User: What chemical problem does this site pose for an antibody?

Model: The target is an endonuclease domain-containing protein from Flaviaesturariibacter amylovorans, possibly just one domain of it. The site is mostly helical, with exposed aromatic and aliphatic side chains beside an arginine and a lysine. A binder has to cover greasy surface while accommodating positive charges. All structures and binding effects described here are computed, not measured at the bench.

User: Here are the sequences, with each chain numbered sequentially rather than by an antibody scheme.

Target: MEQNLEFYHYQQALSGNYAVLKQYAQRMRAAPTPAEALLWGYLRGSRQQGLHFRRQHVMYGYIVDFICLTRWLIVELDGGIHNRPDQQAWDAQRTLKLEAKGYQVLRYPNEAVFAAPWKVTTEIVAAALARPHRPLKGDQP

Starting antibody Fv: VH: EVQLQQSGAELVKPGASVKLSCTASGFNFRIFFMHWVKQRPEQGLEWIGRILPIVGLTKYDPKFQGKATITADTSSNSAYLQLSSLTSEDTAVYYCSRSGFSGFALYWGQGTLVTVSA VL: DIQMTQSPSSLSASLGGKVTITCKASQDISNDLAWYQHKPGKGPRLLIHYASRLQPGIPSRFSGSGSGRDYSFSISNLEPEDIATYYCLQNYDGSTFGGGTKLEIK

Where does the antibody sit?

Model: Heavy-chain Ile31, Leu52, Ile54, Val55 and Leu57 cover a patch formed by target Pro34, Leu38 and Phe114. Heavy-chain Phe33 meets target Pro117 and Trp118, heavy-chain Phe101 lies against target Tyr42 and Arg47, and the backbone of light-chain Tyr92 hydrogen-bonds to target Lys119. This design is the first reference, and each round is compared with the reference as it then stands.

User: What happens with heavy-chain Leu52Gln and Ile54Leu, in CDR-H2?

Model: Predicted affinity is far lower, so the reference stays. Leu52 normally touches target Leu38 and Phe114, and Ile54 touches target Pro34. The variant has no reliable docking arrangement, so its contacts are unknown. A polar amide on that greasy patch is a plausible cause, though the change in branching at 54 may also matter.

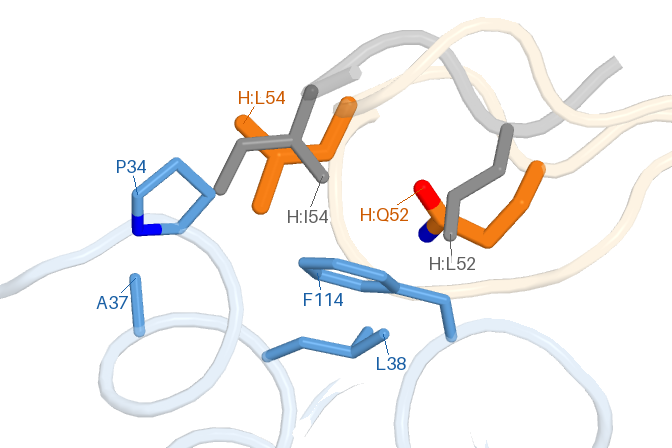
Heavy-chain Leu52Gln and Ile54Leu with target Pro34, Ala37, Leu38 and Phe114; in close-ups, old side chains are gray, new ones orange and target residues blue. Only one of the repeated predictions is pictured each time, with dashes for its possible hydrogen bonds; the discussion ignores those that don't recur across predictions.

User: And heavy-chain Phe101Tyr, in CDR-H3?

Model: Predicted affinity is about the same, and the reference keeps phenylalanine. Tyrosine preserves the contacts with target Tyr42 and Arg47 and adds a hydrogen bond to that arginine. The bond may merely repay the cost of taking the partners away from water.

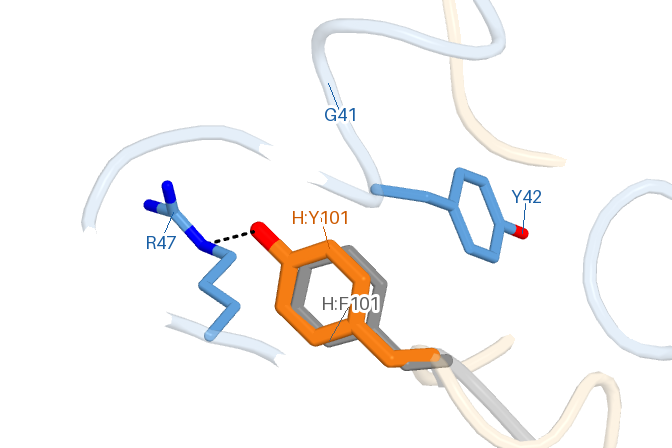
Heavy-chain Phe101Tyr with target Gly41, Tyr42 and Arg47.

User: What about heavy-chain Phe33His in CDR-H1 with light-chain Tyr92Arg in CDR-L3?

Model: The pair is expected to help, and both enter the reference. His33 still lies against target Pro117 and Trp118, now with a smaller, more polar ring. Arg92 loses the backbone hydrogen bond to target Lys119 and brings a positive charge near it, which would ordinarily be unfavorable. These contacts do not explain the gain, and neither replacement can be credited alone.

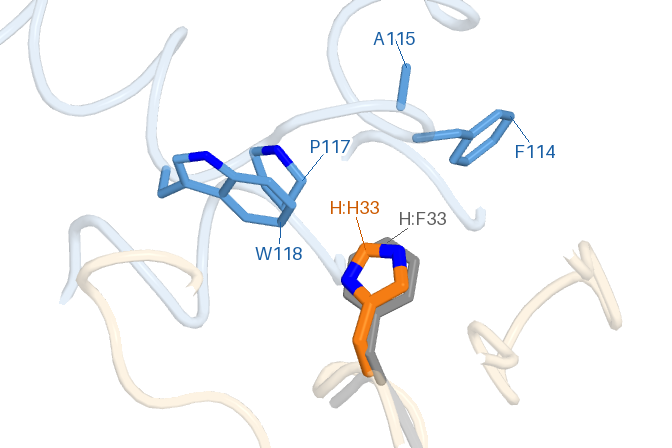
Heavy-chain Phe33His with target Phe114, Ala115, Pro117 and Trp118.

User: How do heavy-chain Phe101His and light-chain Asn91His, in CDR-L3, fare?

Model: They are expected to hurt and are dropped. His91 rests against target Trp118, which asparagine only grazes, but His101 holds just target Tyr42 and loses Arg47. A six-membered ring may cover the arginine better, although either replacement could be responsible.

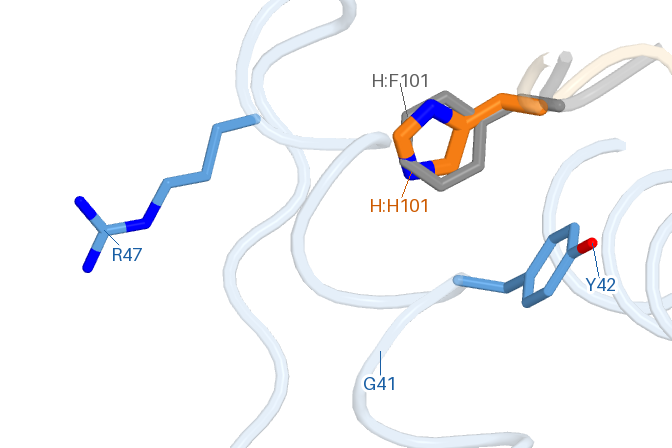
Heavy-chain Phe101His with target Gly41, Tyr42 and Arg47.

User: And light-chain Asn91Asp by itself?

Model: Predicted affinity is lower, so asparagine remains. Its faint contact with target Trp118 disappears, and aspartate finds no lasting partner on the target. So small a loss explains little, but an unpaired negative charge near the interface could be costly.

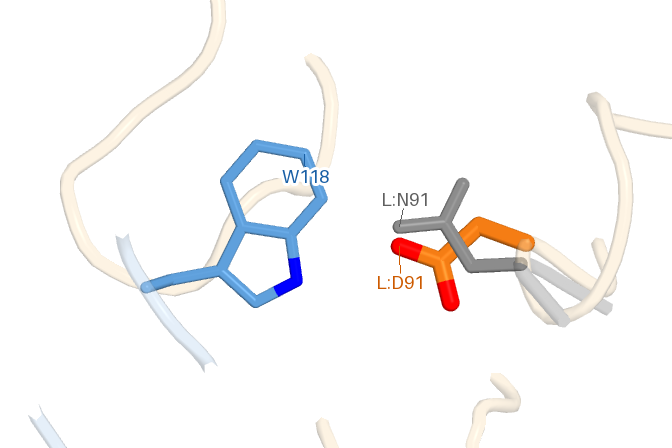
Light-chain Asn91Asp with target Trp118.

User: What comes of heavy-chain Leu57Glu in CDR-H2 plus Ser102Pro in CDR-H3?

Model: The combination is expected to hurt badly and is set aside. In the reference, Leu57 only brushes target Phe114, as Ser102 does target Trp118. The variant cannot be placed with confidence. Glutamate brings charge to a hydrophobic edge and proline restricts the loop's backbone, so either might disrupt binding.

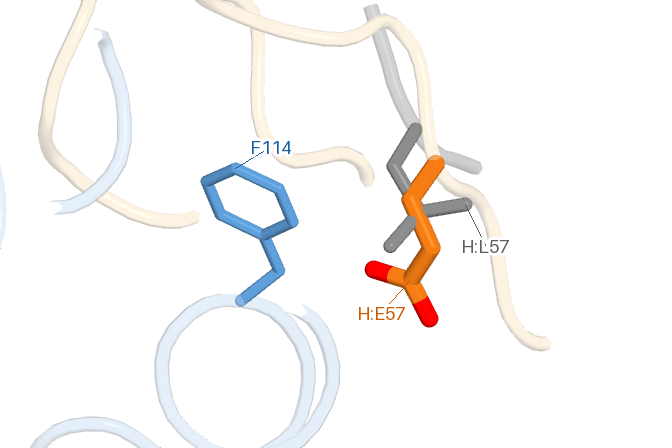
Heavy-chain Leu57Glu with target Phe114.

User: Suppose we take heavy-chain Ile31Thr, in CDR-H1, and Phe101Leu?

Model: That lowers predicted affinity, leaving the reference unchanged. Ile31 spans target Leu38 and Gly41, whereas the smaller threonine reaches only Leu38. Leu101 still meets target Tyr42 and Arg47, but without a flat aromatic face. Both changes plausibly thin the hydrophobic contact.

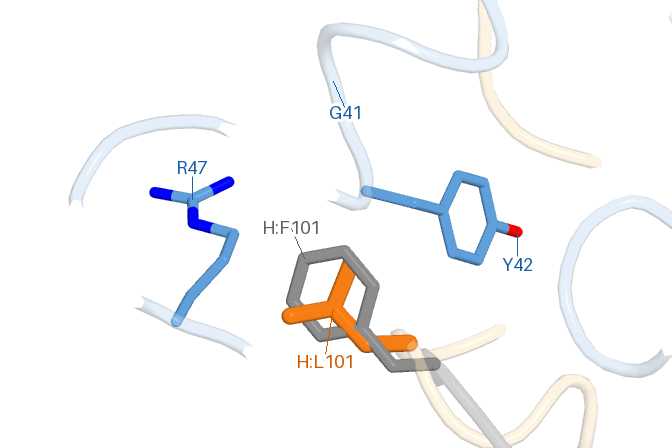
Heavy-chain Phe101Leu with target Gly41, Tyr42 and Arg47.

User: And heavy-chain Phe101Leu with Gly103Phe, also in CDR-H3?

Model: Predicted affinity falls sharply, and neither is kept. Leu101 retains both target partners. Gly103 hardly reaches target Trp118, while Phe103 contacts target Tyr42, Pro117, Trp118 and Thr121. Heavy-chain Ile31 gains a backbone hydrogen bond to target Tyr42, and heavy-chain Phe32 also touches that ring, but light-chain Asp32 loses its salt bridge to target Lys119. The added bulk may force a shifted fit, so more contacts need not mean a better interface.

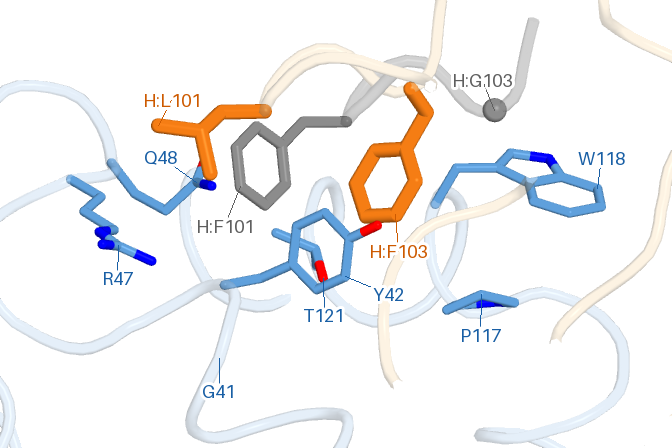
Heavy-chain Phe101Leu and Gly103Phe with target Gly41, Tyr42, Arg47, Gln48, Pro117, Trp118 and Thr121.

User: What do heavy-chain Leu57Ala and Phe101Lys do?

Model: They are expected to hurt greatly, so the reference stands. No dependable binding geometry emerges. Alanine shortens a side chain that skims target Phe114, and lysine puts a positive charge where a ring lies against target Tyr42 and Arg47. Repulsion from the arginine is plausible but not isolated here.

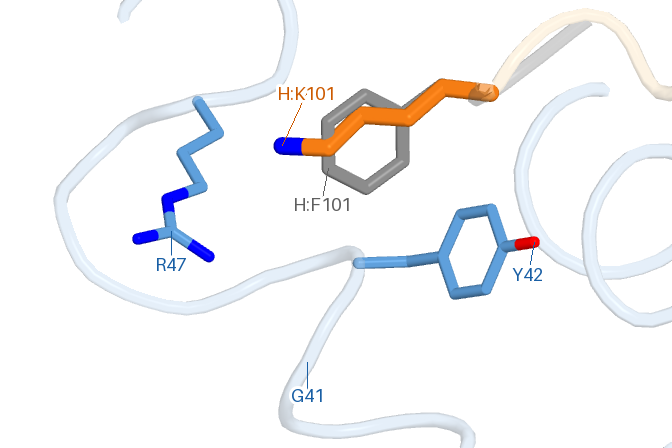
Heavy-chain Phe101Lys with target Gly41, Tyr42 and Arg47.

User: How about heavy-chain Ile31Leu with Phe101Ile?

Model: Predicted affinity is lower, and both are discarded. Leu31 trades target Leu38 and Gly41 for Ala37, while Ile101 keeps target Tyr42 but loses Arg47. Heavy-chain Arg50 gains contact with target Trp118 and a hydrogen bond to the backbone of target Ala115, and the light-chain Asp32 salt bridge breaks. Both new residues are hydrophobic, which suggests that shape matters as well.

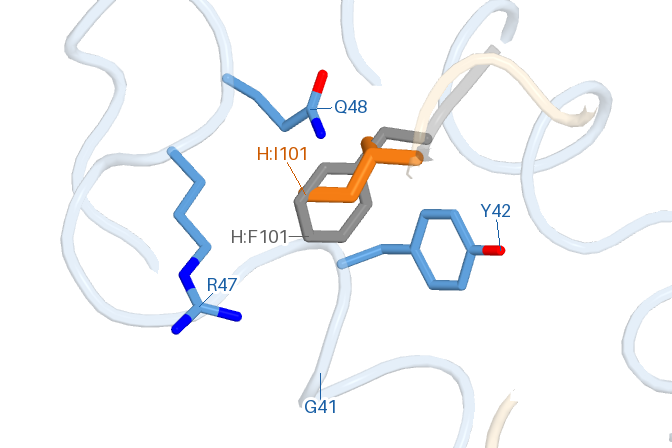
Heavy-chain Phe101Ile with target Gly41, Tyr42, Arg47 and Gln48.

User: And heavy-chain Leu52Thr with Phe101Ile?

Model: This pair is expected to hurt severely and is not adopted. Here Ile101 touches both target Tyr42 and Arg47. Thr52 gives up leucine's contacts with target Leu38 and Phe114 for a hydrogen bond to the Phe114 backbone. Heavy-chain His33 and Arg50 both bond to the backbone of target Ala115, and the light-chain Asp32 salt bridge is lost. The new polar bonds seem a poor substitute for hydrophobic cover.

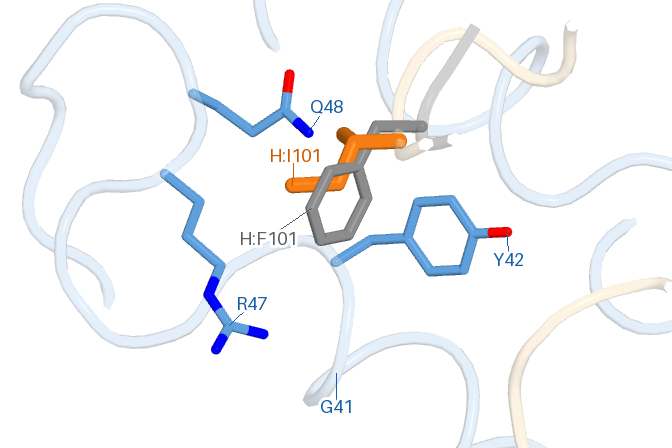
Heavy-chain Phe101Ile with target Gly41, Tyr42, Arg47 and Gln48.

User: What about heavy-chain Arg50Lys and Leu52Arg, in CDR-H2?

Model: Predicted affinity is much lower, so the reference holds. Arg50 has only a slight contact with target Ala115, while Leu52 sits between target Leu38 and Phe114. The variant's position on the target is uncertain. Burying a charge at 52 is the likelier problem, consistent with the other polar residues tried there, though each comes with a second replacement.

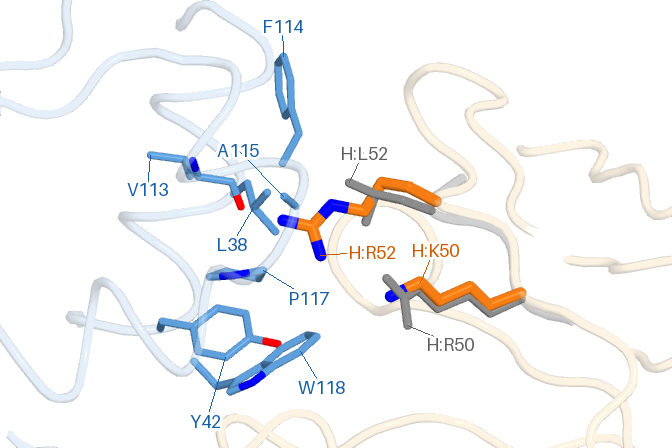
Heavy-chain Leu52Arg and Arg50Lys, laid onto the earlier design's pose, with target Leu38, Tyr42, Val113, Phe114, Ala115, Pro117 and Trp118.

User: What does light-chain Asp32Trp, in CDR-L1, do?

Model: It raises predicted affinity and joins the reference. The salt bridge to target Lys119 gives way to an indole lying against target Trp118, Lys119 and Thr122. Heavy-chain His33 now hydrogen-bonds to the backbone of target Phe114, while heavy-chain Arg50 bonds to that of target Ala115 and touches Trp118. Burying this surface, probably including the lysine's hydrocarbon stem, appears worth more than the ion pair. Losing that bridge therefore need not explain the earlier setbacks.

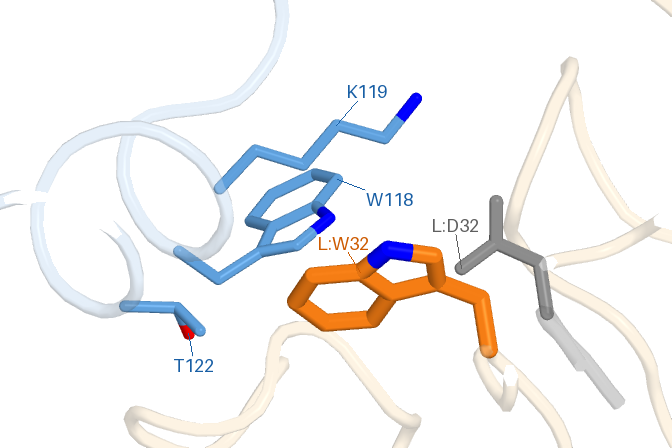
Light-chain Asp32Trp with target Trp118, Lys119 and Thr122.

User: And heavy-chain Gly100Val with Ser102Trp, in CDR-H3?

Model: Together they are expected to hurt a great deal, and neither stays. Gly100 and Ser102 only graze target Tyr42 and Trp118, respectively, and the variant yields no trustworthy complex. The loop may lack room for larger side chains, or may need glycine's flexibility.

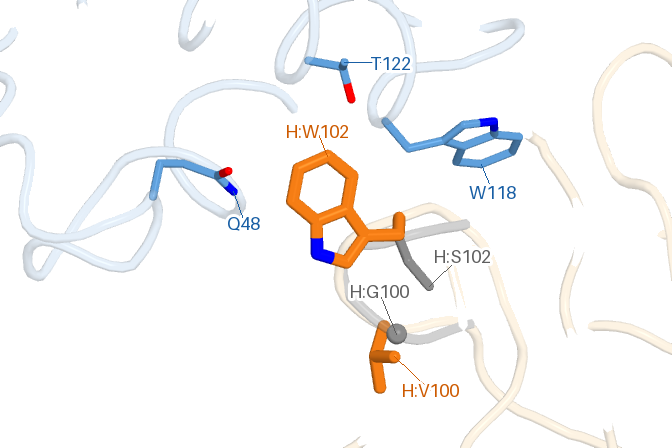
Heavy-chain Ser102Trp and Gly100Val with target Gln48, Trp118 and Thr122.

User: What about heavy-chain Ser99Ala in CDR-H3 with light-chain Arg92Gln?

Model: Predicted affinity is higher, and both go into the reference. Neither serine nor alanine at 99 makes steady contact with the target. In the preceding reference, Arg92 has a backbone hydrogen bond to target Lys119 but holds a like charge nearby. Glutamine keeps that bond, removes the charge and adds a side-chain hydrogen bond to the lysine. That is a plausible explanation, though Ala99 could contribute through loop shape.

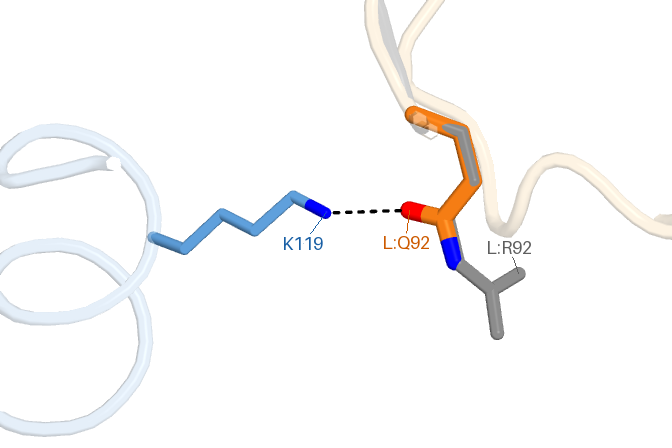
Light-chain Arg92Gln with target Lys119.

User: Which design comes out best overall?

Model: This latest reference, with a confidently modelled interface and far higher predicted affinity than the start. It carries heavy-chain Phe33His and Ser99Ala, and light-chain Asp32Trp and Tyr92Gln.

Final antibody Fv: VH: EVQLQQSGAELVKPGASVKLSCTASGFNFRIFHMHWVKQRPEQGLEWIGRILPIVGLTKYDPKFQGKATITADTSSNSAYLQLSSLTSEDTAVYYCSRAGFSGFALYWGQGTLVTVSA VL: DIQMTQSPSSLSASLGGKVTITCKASQDISNWLAWYQHKPGKGPRLLIHYASRLQPGIPSRFSGSGSGRDYSFSISNLEPEDIATYYCLQNQDGSTFGGGTKLEIK

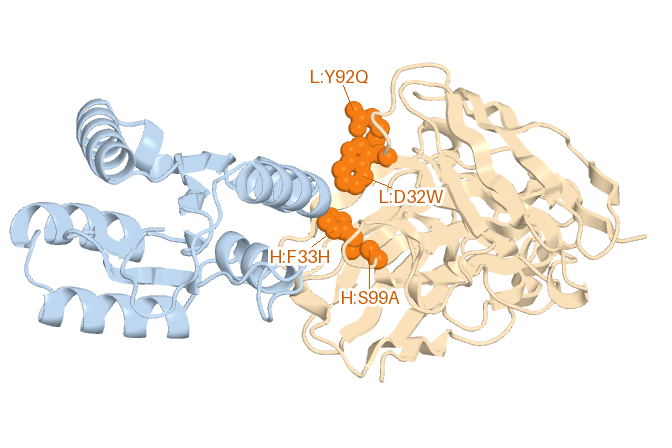
The whole final complex, with the target pale blue, the binder pale orange and side chains that differ from the start as orange spheres.

User: So what does this target want from a binder?

Model: The predictions favor hydrophobic cover over target Pro34, Leu38 and Phe114, supplied by heavy-chain Ile31, Leu52, Ile54, Val55 and Leu57. They favor phenylalanine or tyrosine at heavy-chain 101, against target Tyr42 and Arg47. Heavy-chain His33 and Arg50 border target Trp118, with the histidine also bonding to target backbone. Around target Lys119, they favor a broad aromatic side chain at light-chain 32, the clearest single gain, and a neutral hydrogen-bonding one at light-chain 92.

They disfavor aspartate at light-chain 91. On evidence from paired replacements, they also argue against polar or charged residues at heavy-chain 52, shortening or charging heavy-chain 57, and other residues tried at heavy-chain 31 and 101. The same goes for bulk or proline at the small CDR-H3 positions flanking heavy-chain 101.